The target is a DUF1876 domain-containing protein from Nocardia.

Target sequence: MSSLTFWAEPAVLSTSDATITVGAGEVDGGRHDGAERVALVVHTRSASGDITHGSAHLTAAQVTDLIVALTDARDALETDISGIGGAR

Starting nanobody, numbered sequentially along the chain: QLQLVESGGGLVQAGGSLRLSCTASGFTFLMGWFRQGPGKEREFVASIGVPDGDTYYADSVKGRFTISRDNAKNTLYLQMNSLKSEDTAVYYCAASRNDVSYPGSSEDDYKYWGKGTRVTVSS

A model of the two together, with the target as the first chain:
């Protein structure tokens, strides 16, 4: 299992159930040791209070792909709110 | 290059309280407290994460100790209540800038360590 050391303070986004951390850094260990990546970390808290997390280390190209995917998802949400539910 | 400086240790009677502080010289992601009692191996006490300050405790201190942090001051705290003679130890502040160290109960999760502050609980 590889990890990533952040170069600077990562950005933190909180939702009601989770926290998303995004930052650039250098991968420690594993197949990609020393690679420069963006970490996307999601921390969730279960009903019992246990914390779990998942992490992905993205290349710049993968970050671009994620931005496109996030934009599409946001647009779908806004269309759903605006279009059919005009009374909302 | 990250520096951690503990303070607040001292002598306290059993049943008493003490608050430890640790100031970091820069950003941290995971922070924790460890302790080493006389003749014992260093052991985990508590950890707290950025982003949301989620906390973890060793079973021996749950309900008596509270870890917290003030991100604006880069300062970690350990509030120790209902102290017992078994809590006598040198307490160490530790920090990580690594994305996967949770829950942070192993010494190997931390790369930065303070020099420690001594707590003595008299009976």
């Amino acid at each position: 299992m590889s990890s990533l050391t952040f170069w600077a303070e990562p950005a933190v986004l909180s939702t009601s159930d989770a926290t998303i951390t995004v930052g650039a850094g250098e991968v420690d260990g594993g197949r990609h040791d020393g690679a420069e990546r963006v970490a996307l970390v999601v921390h969730t808290r279960s009903a019992s209070g246990d914390i779990t997390h998942g992490s992905a280390h993205l290349t710049a190209a993968q970050v671009t792909d994620l931005i496109v995917a996030l934009t599409d998802a946001r647009d779908a949400l806004e269309t759903d709110i605006s279009g059919i539910g005009g009374a909302r | 290059q990250l520096q951690l400086v503990e303070s607040g240790g001292g002598l306290v009677q059993a049943g008493g309280s003490l608050r430890l502080s640790c100031t970091a010289s820069g950003f941290t992601f995971l922070m924790g407290w460890f302790r080493q009692g006389p003749g014992k191996e260093r052991e985990f006490v508590a950890s707290i994460g950025v982003p949301d300050g989620d906390t973890y405790y060793a079973d021996s201190v749950k309900g008596r100790f509270t870890i917290s942090r003030d991100n604006a001051k880069n300062t970690l705290y350990l509030q120790m209540n209902s102290l017992k003679s078994e809590d006598t130890a040198v307490y160490y502040c530790a920090a990580s800038r690594n994305d996967v160290s949770y829950p942070g109960s192993s010494e190997d999760d931390y790369k930065y360590w303070g020099k420690g502050t001594r707590v003595t609980v008299s009976s």

Binding has not been measured; every structure and outcome here is a computed prediction.

## Mutant 1: F27S

We assess F27S, and the predicted verdict is a loss. The binder's Phe27 lies against target Phe6 and the adjoining loop of Trp7, Ala8 and Glu9. With serine, no reliable complex is predicted, probably because so small a side chain cannot cover that surface. We keep the starting design.

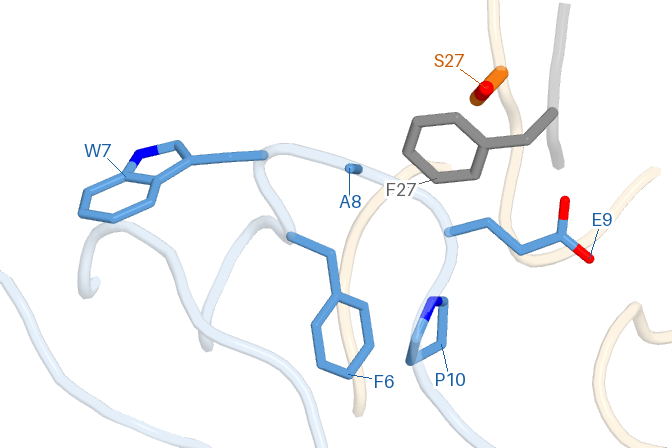
F27S, with the old side chain in gray, the new one in orange, and target Phe6 through Pro10 in blue. Here and below, any dashes link polar atoms that lie close in one sampled model; the discussion ignores those that don't recur across predictions.

## Mutant 2: F29Y and D52S

Consider F29Y with D52S. Predicted call: enhances binding. The binder's Tyr29 keeps the old ring's contacts with target Phe6 and Thr21, while target Pro10 now meets binder Phe27 instead. Binder Ser52 rests against target Thr19 without the aspartate's hydrogen bond. Either substitution could account for the gain, and both are carried forward.

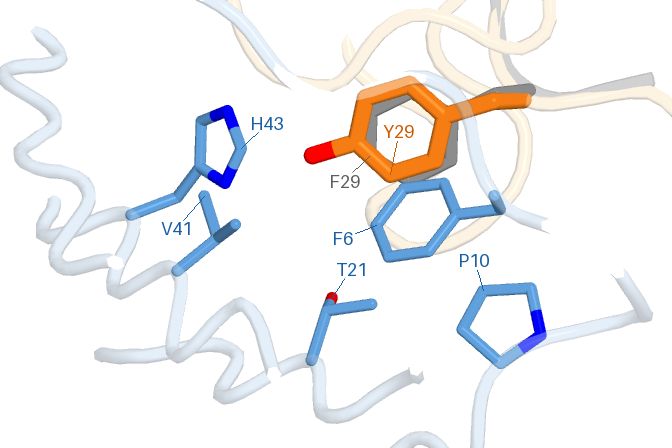
F29Y near target Phe6, Pro10 and Thr21.

## Mutant 3: R97V and Y102N

Against this target, R97V with Y102N is modelled as strongly unfavorable. Binder Arg97 makes a backbone-to-backbone hydrogen bond with target Phe6, and binder Tyr102 leans on target His43 and Ile51. The mutant cannot be placed with confidence and is dropped. Valine could in principle keep a backbone bond, so an altered loop shape or the missing ring may be responsible.

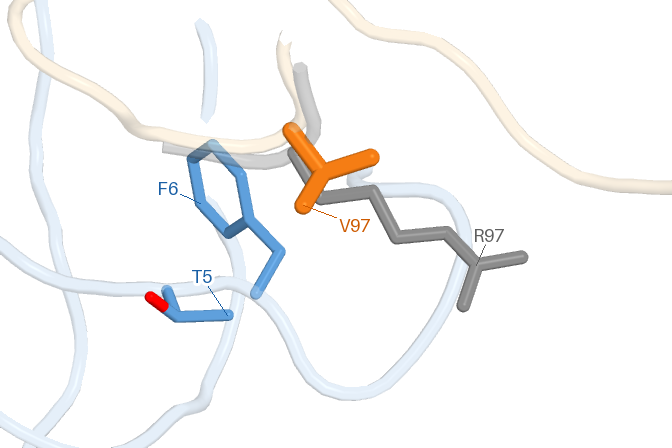
R97V beside target Thr5 and Phe6.

## Mutant 4: N98S and V100T

For N98S with V100T, the predicted verdict is a gain. Binder Asn98 hydrogen-bonds to target Ser3, Asp28 and the Leu4 backbone, whereas serine only grazes the target strand from Ser3 to Phe6. Binder Thr100 sits against target Ser3 as valine does. Elsewhere, binder Tyr29 reaches target Pro10, binder Asp99 reaches target Ala39, and binder Ser52 eases off target Thr19.

Threonine's hydroxyl may suit its polar neighbor, but the contacts do not clearly explain the gain. Both substitutions join the best design so far.

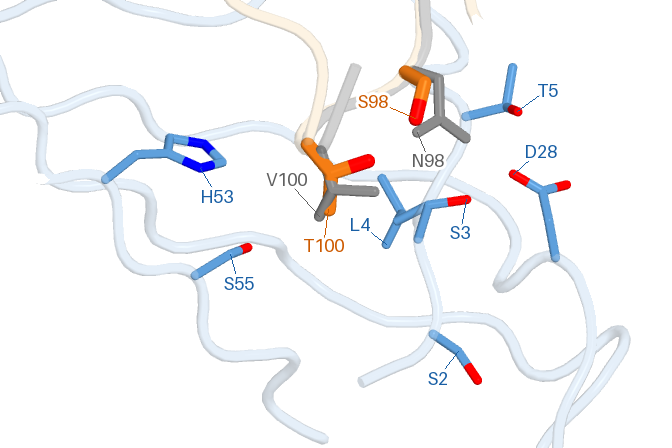
N98S and V100T near target Ser3, Leu4, Thr5 and Asp28.

## Mutant 5: F27E and D99F

Take F27E with D99F. Predicted call: greatly reduces binding. Binder Asp99 pairs with the backbone of target Leu4 and hydrogen-bonds to target Ser55 and His57. A phenylalanine side chain offers no such bonds, while glutamate puts a charge where binder Phe27 covers the target loop. No dependable binding mode emerges, and neither substitution is kept.

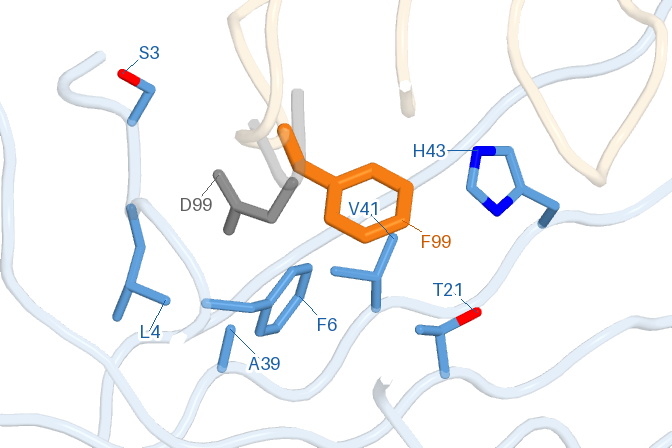
D99F among target Leu4, Phe6, Ala39 and Val41.

## Mutant 6: S98L and D99I

S98L with D99I is computed to be highly unfavorable. Binder Ser98 has little contact to lose, but isoleucine removes the carboxylate of binder Asp99, the hydrogen-bond partner of target Ser55 and His57. That seems the likelier cause, although the mutant's placement is too uncertain to tell. We discard both.

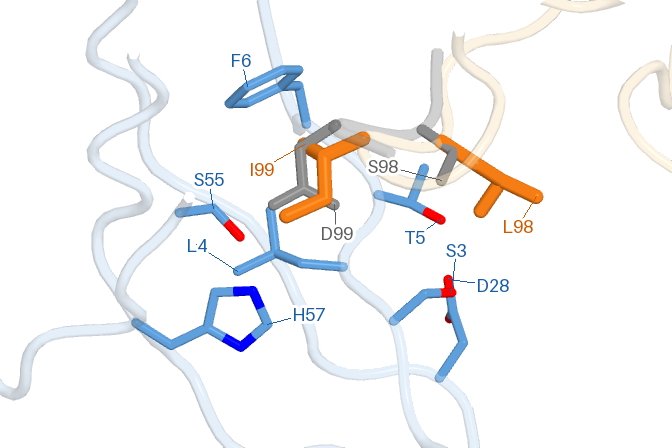
D99I and S98L near target Leu4, Thr5, Ser55 and His57.

## Mutant 7: F27I and S52D

We assess F27I with S52D, and the predicted verdict is a large loss. Binder Ile27 still meets target Trp7, Ala8 and Glu9 but misses Phe6 and Pro10, suggesting that a branched chain cannot span what the ring does. Binder Asp52 regains its hydrogen bond to target Thr19, while binder Asp99 loses one to target Ser55. The best design so far stands.

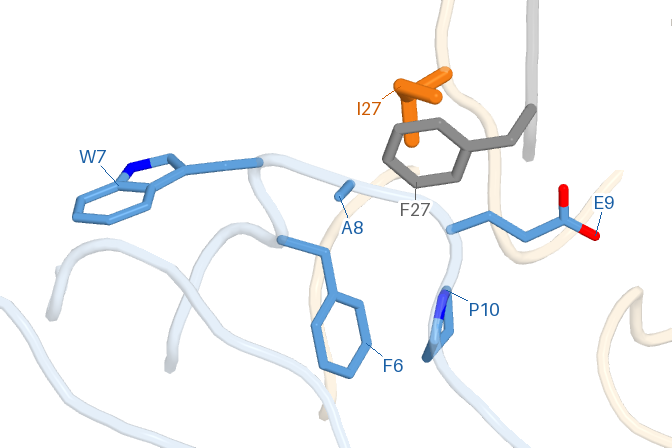
F27I against target Phe6 through Pro10.

## Mutant 8: F27Y and T100H

Look at F27Y with T100H. Predicted call: sharply reduces binding. Binder Tyr27 hydrogen-bonds to the backbone of target Phe6 but no longer packs against that residue or target Pro10. Binder His100 retains contact with target Ser3, adds Met1 and bonds to the Ser2 backbone. The new bonds may not repay the lost packing, or histidine may fit poorly. Neither is kept.

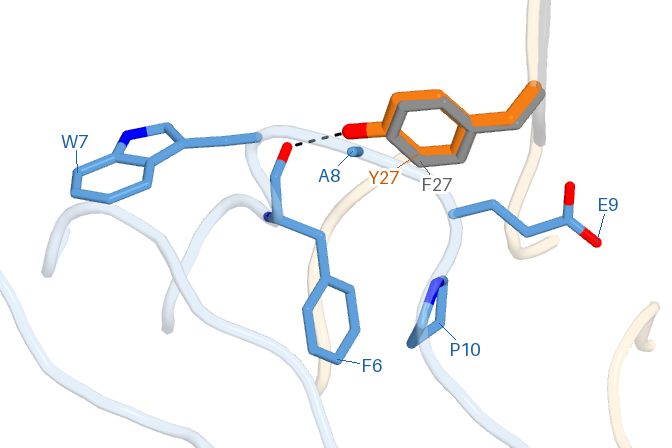
F27Y beside target Phe6 through Pro10.

## Mutant 9: F27D and D54M

Against the target, F27D with D54M is predicted to be very unfavorable. Aspartate replaces the binder's loop-covering ring with a short charged group, and methionine cannot form binder Asp54's salt bridge to target Arg45. Either could explain why no convincing complex appears. We set the pair aside.

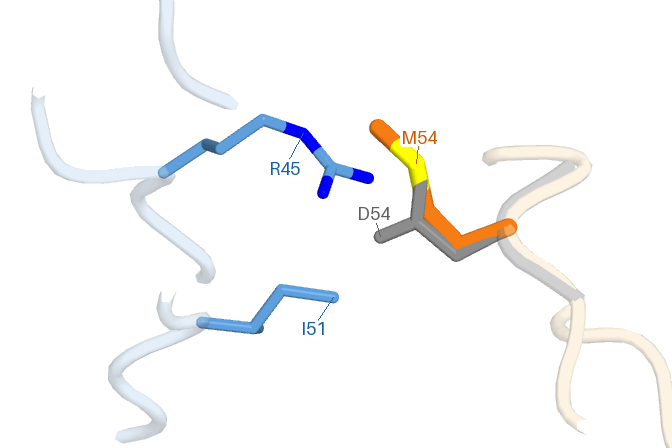
D54M, laid onto the earlier design's pose, near target Arg45 and Ile51.

## Mutant 10: Y29F and D99V

For Y29F with D99V, the computed verdict is a heavy loss. Binder Tyr29 touches target Phe6 and Pro10, as phenylalanine does in the starting design. Suspicion therefore falls on valine, whose side chain cannot hydrogen-bond to target Ser55 or His57. There is no trustworthy structure to confirm this, and both are dropped.

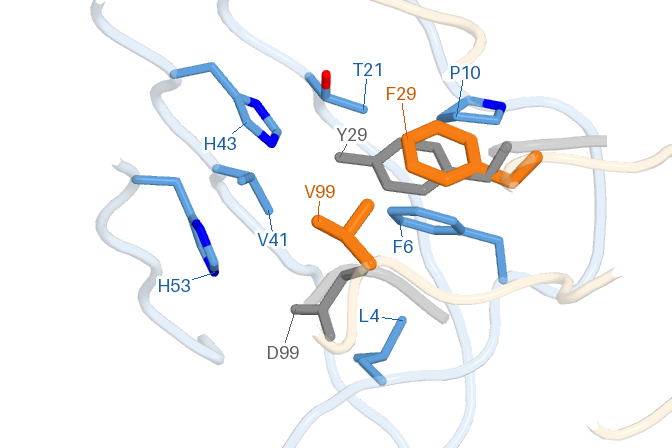
D99V and Y29F near target Leu4, Phe6, Pro10 and Thr21.

## Mutant 11: F27M and D54Y

Consider F27M with D54Y. Predicted call: reduces binding. The binder's flexible Met27 reaches target Phe6, Ala8 and Glu9 but gives up Trp7 and Pro10. Binder Tyr54 lies against target Arg45 and Ile51 and hydrogen-bonds to Thr19, but being neutral, it forfeits the salt bridge. Each change has a plausible cost, and neither goes forward.

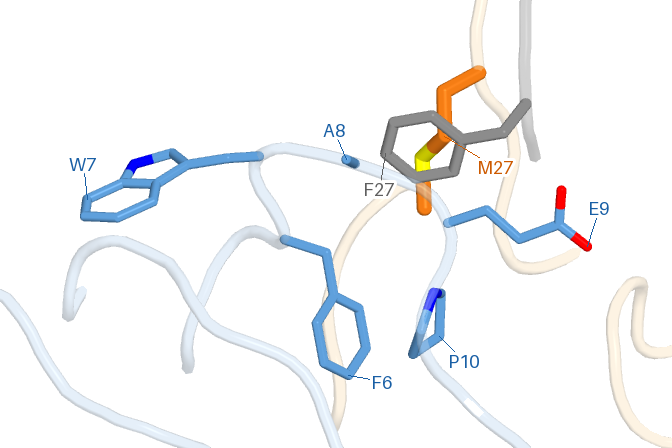
F27M against target Phe6 through Pro10.

## Mutant 12: S52R

S52R is modelled as unfavorable. Binder Ser52 only brushes target Thr19, and arginine makes merely glancing contact with target Ser14, Thr19 and Arg45. A positive charge near target Arg45 may be repelled, with little packing to compensate. Serine stays.

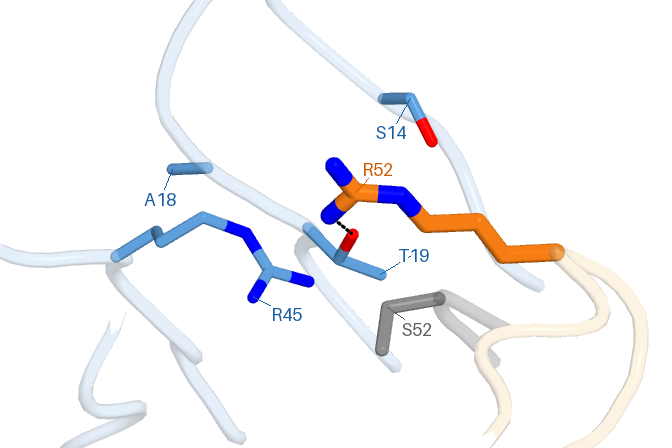
S52R near target Ser14, Thr19 and Arg45.

## Mutant 13: D99L and T100S

We assess D99L with T100S, and the predicted verdict is a large loss. Serine trims a methyl group from binder Thr100, which rests on target Ser3. Leucine branches like aspartate but offers target Ser55 and His57 no polar group, hinting that shape alone is insufficient. The mutant has no well-defined position on the target and is dropped.

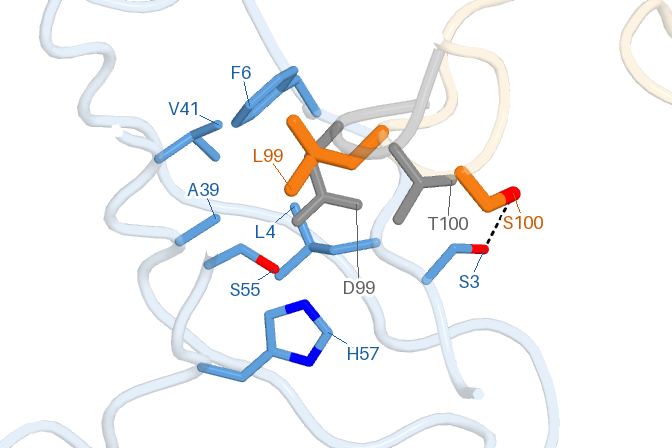
D99L and T100S near target Ser3, Leu4, Ser55 and His57.

## Mutant 14: G49Y

Take G49Y. Predicted call: greatly enhances binding. Binder Gly49 has no side chain and no consistent contact, whereas tyrosine lies against target His43 and His53, apparently filling vacant space over the target's strands.

Other binder residues adjust: Tyr29 gains a hydrogen bond to target Thr21, Pro51 meets that same residue, Ser52 settles onto target Thr19, and Asp54 leaves target Ile51. This becomes the best design so far.

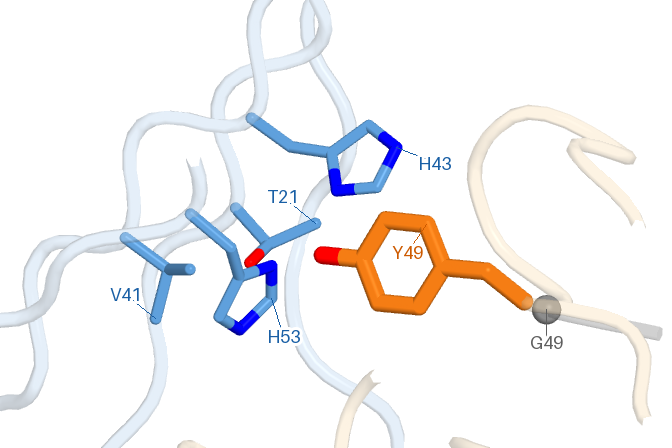
G49Y near target Thr21, Val41, His43 and His53.

## Mutant 15: Y49N and Y102K

Y49N with Y102K is computed to be strongly unfavorable. Both binder tyrosines contact target His43 and His53, and Tyr102 also covers target Ile51. In the mutant, binder Asn49 scarcely reaches target His43, and binder Lys102 finds no stable partner. This patch seems to prefer broad rings, though the two effects cannot be separated. We keep both tyrosines.

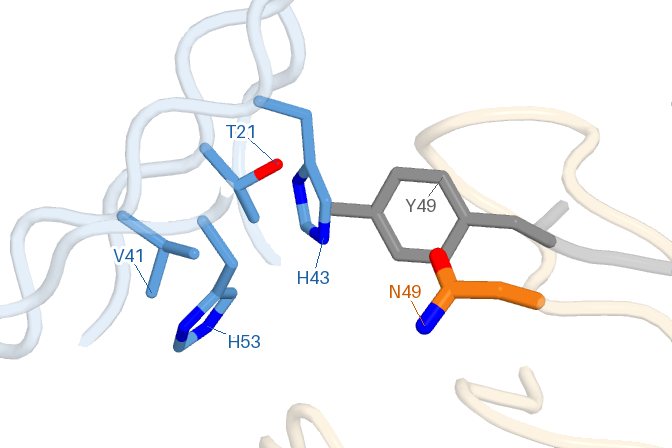
Y49N near target Thr21, Val41, His43 and His53.

## Mutant 16: D99Y

For D99Y, the predicted verdict is a large loss. Binder Tyr99 preserves the backbone pairing with target Leu4 and touches target Ser3, Val41 and Ser55, but the hydrogen bonds to target His53, Ser55 and His57 disappear. Here position 99 changes alone, supporting the inference that a compact hydrogen-bond acceptor serves better than added bulk. Aspartate stays.

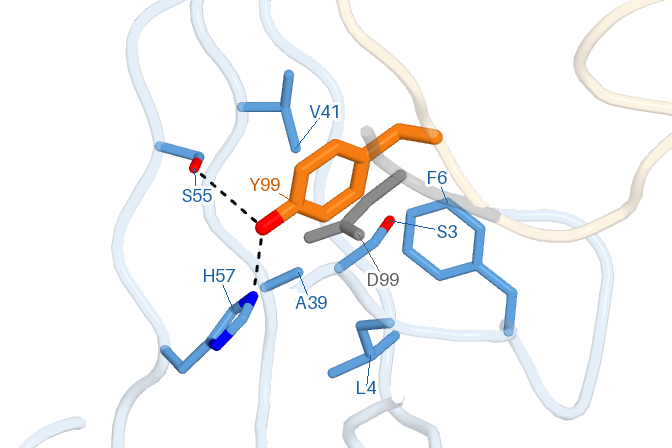
D99Y among target Ser3, Leu4, Val41, Ser55 and His57.

## Mutant 17: S52N

Look at S52N. Predicted call: leaves binding about the same. Binder Ser52 rests on target Thr19 and hydrogen-bonds to target His43. Asparagine keeps the packing and bonds to target Thr19 instead, seemingly an even exchange. We retain serine.

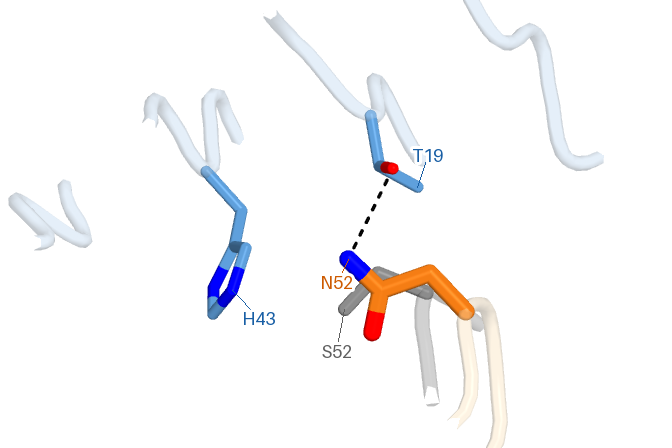
S52N beside target Thr19 and His43.

## What the predictions favor

The best design overall carries F29Y, G49Y, D52S, N98S and V100T. It ranks far above the start, with a confidently predicted interface.

Final sequence: QLQLVESGGGLVQAGGSLRLSCTASGFTYLMGWFRQGPGKEREFVASIYVPSGDTYYADSVKGRFTISRDNAKNTLYLQMNSLKSEDTAVYYCAASRSDTSYPGSSEDDYKYWGKGTRVTVSS

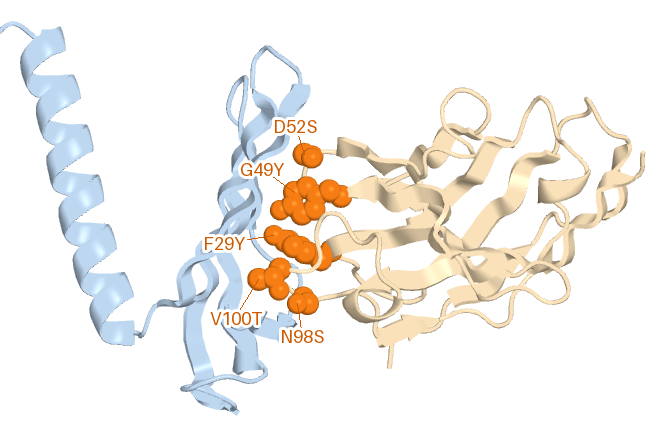
The final complex, with the target in pale blue, the binder in pale orange, and side chains that differ from the start as orange spheres.

The predictions favor a binder that pairs its backbone with the target's first strand, through binder Arg97 and Asp99. Position 99 is best served by aspartate, which also hydrogen-bonds to target Ser55 and His57. Aromatic rings supply much of the packing: binder Phe27 spans target Phe6 through Pro10, binder Tyr29 meets target Phe6, Pro10 and Thr21, and binder Tyr49 and Tyr102 cover target His43 and His53. Only the gain from binder Tyr49 is isolated by a single substitution.

Around these, the favored binder has small polar residues at 52, 98 and 100, and an aspartate at 54 facing target Arg45, though evidence for the latter three positions comes only from paired substitutions. Within the binder, the predictions argue against hydrophobic or aromatic residues at 99, arginine at 52, removing both rings at 49 and 102, and replacing Phe27, since every mutant lacking it ranks lower.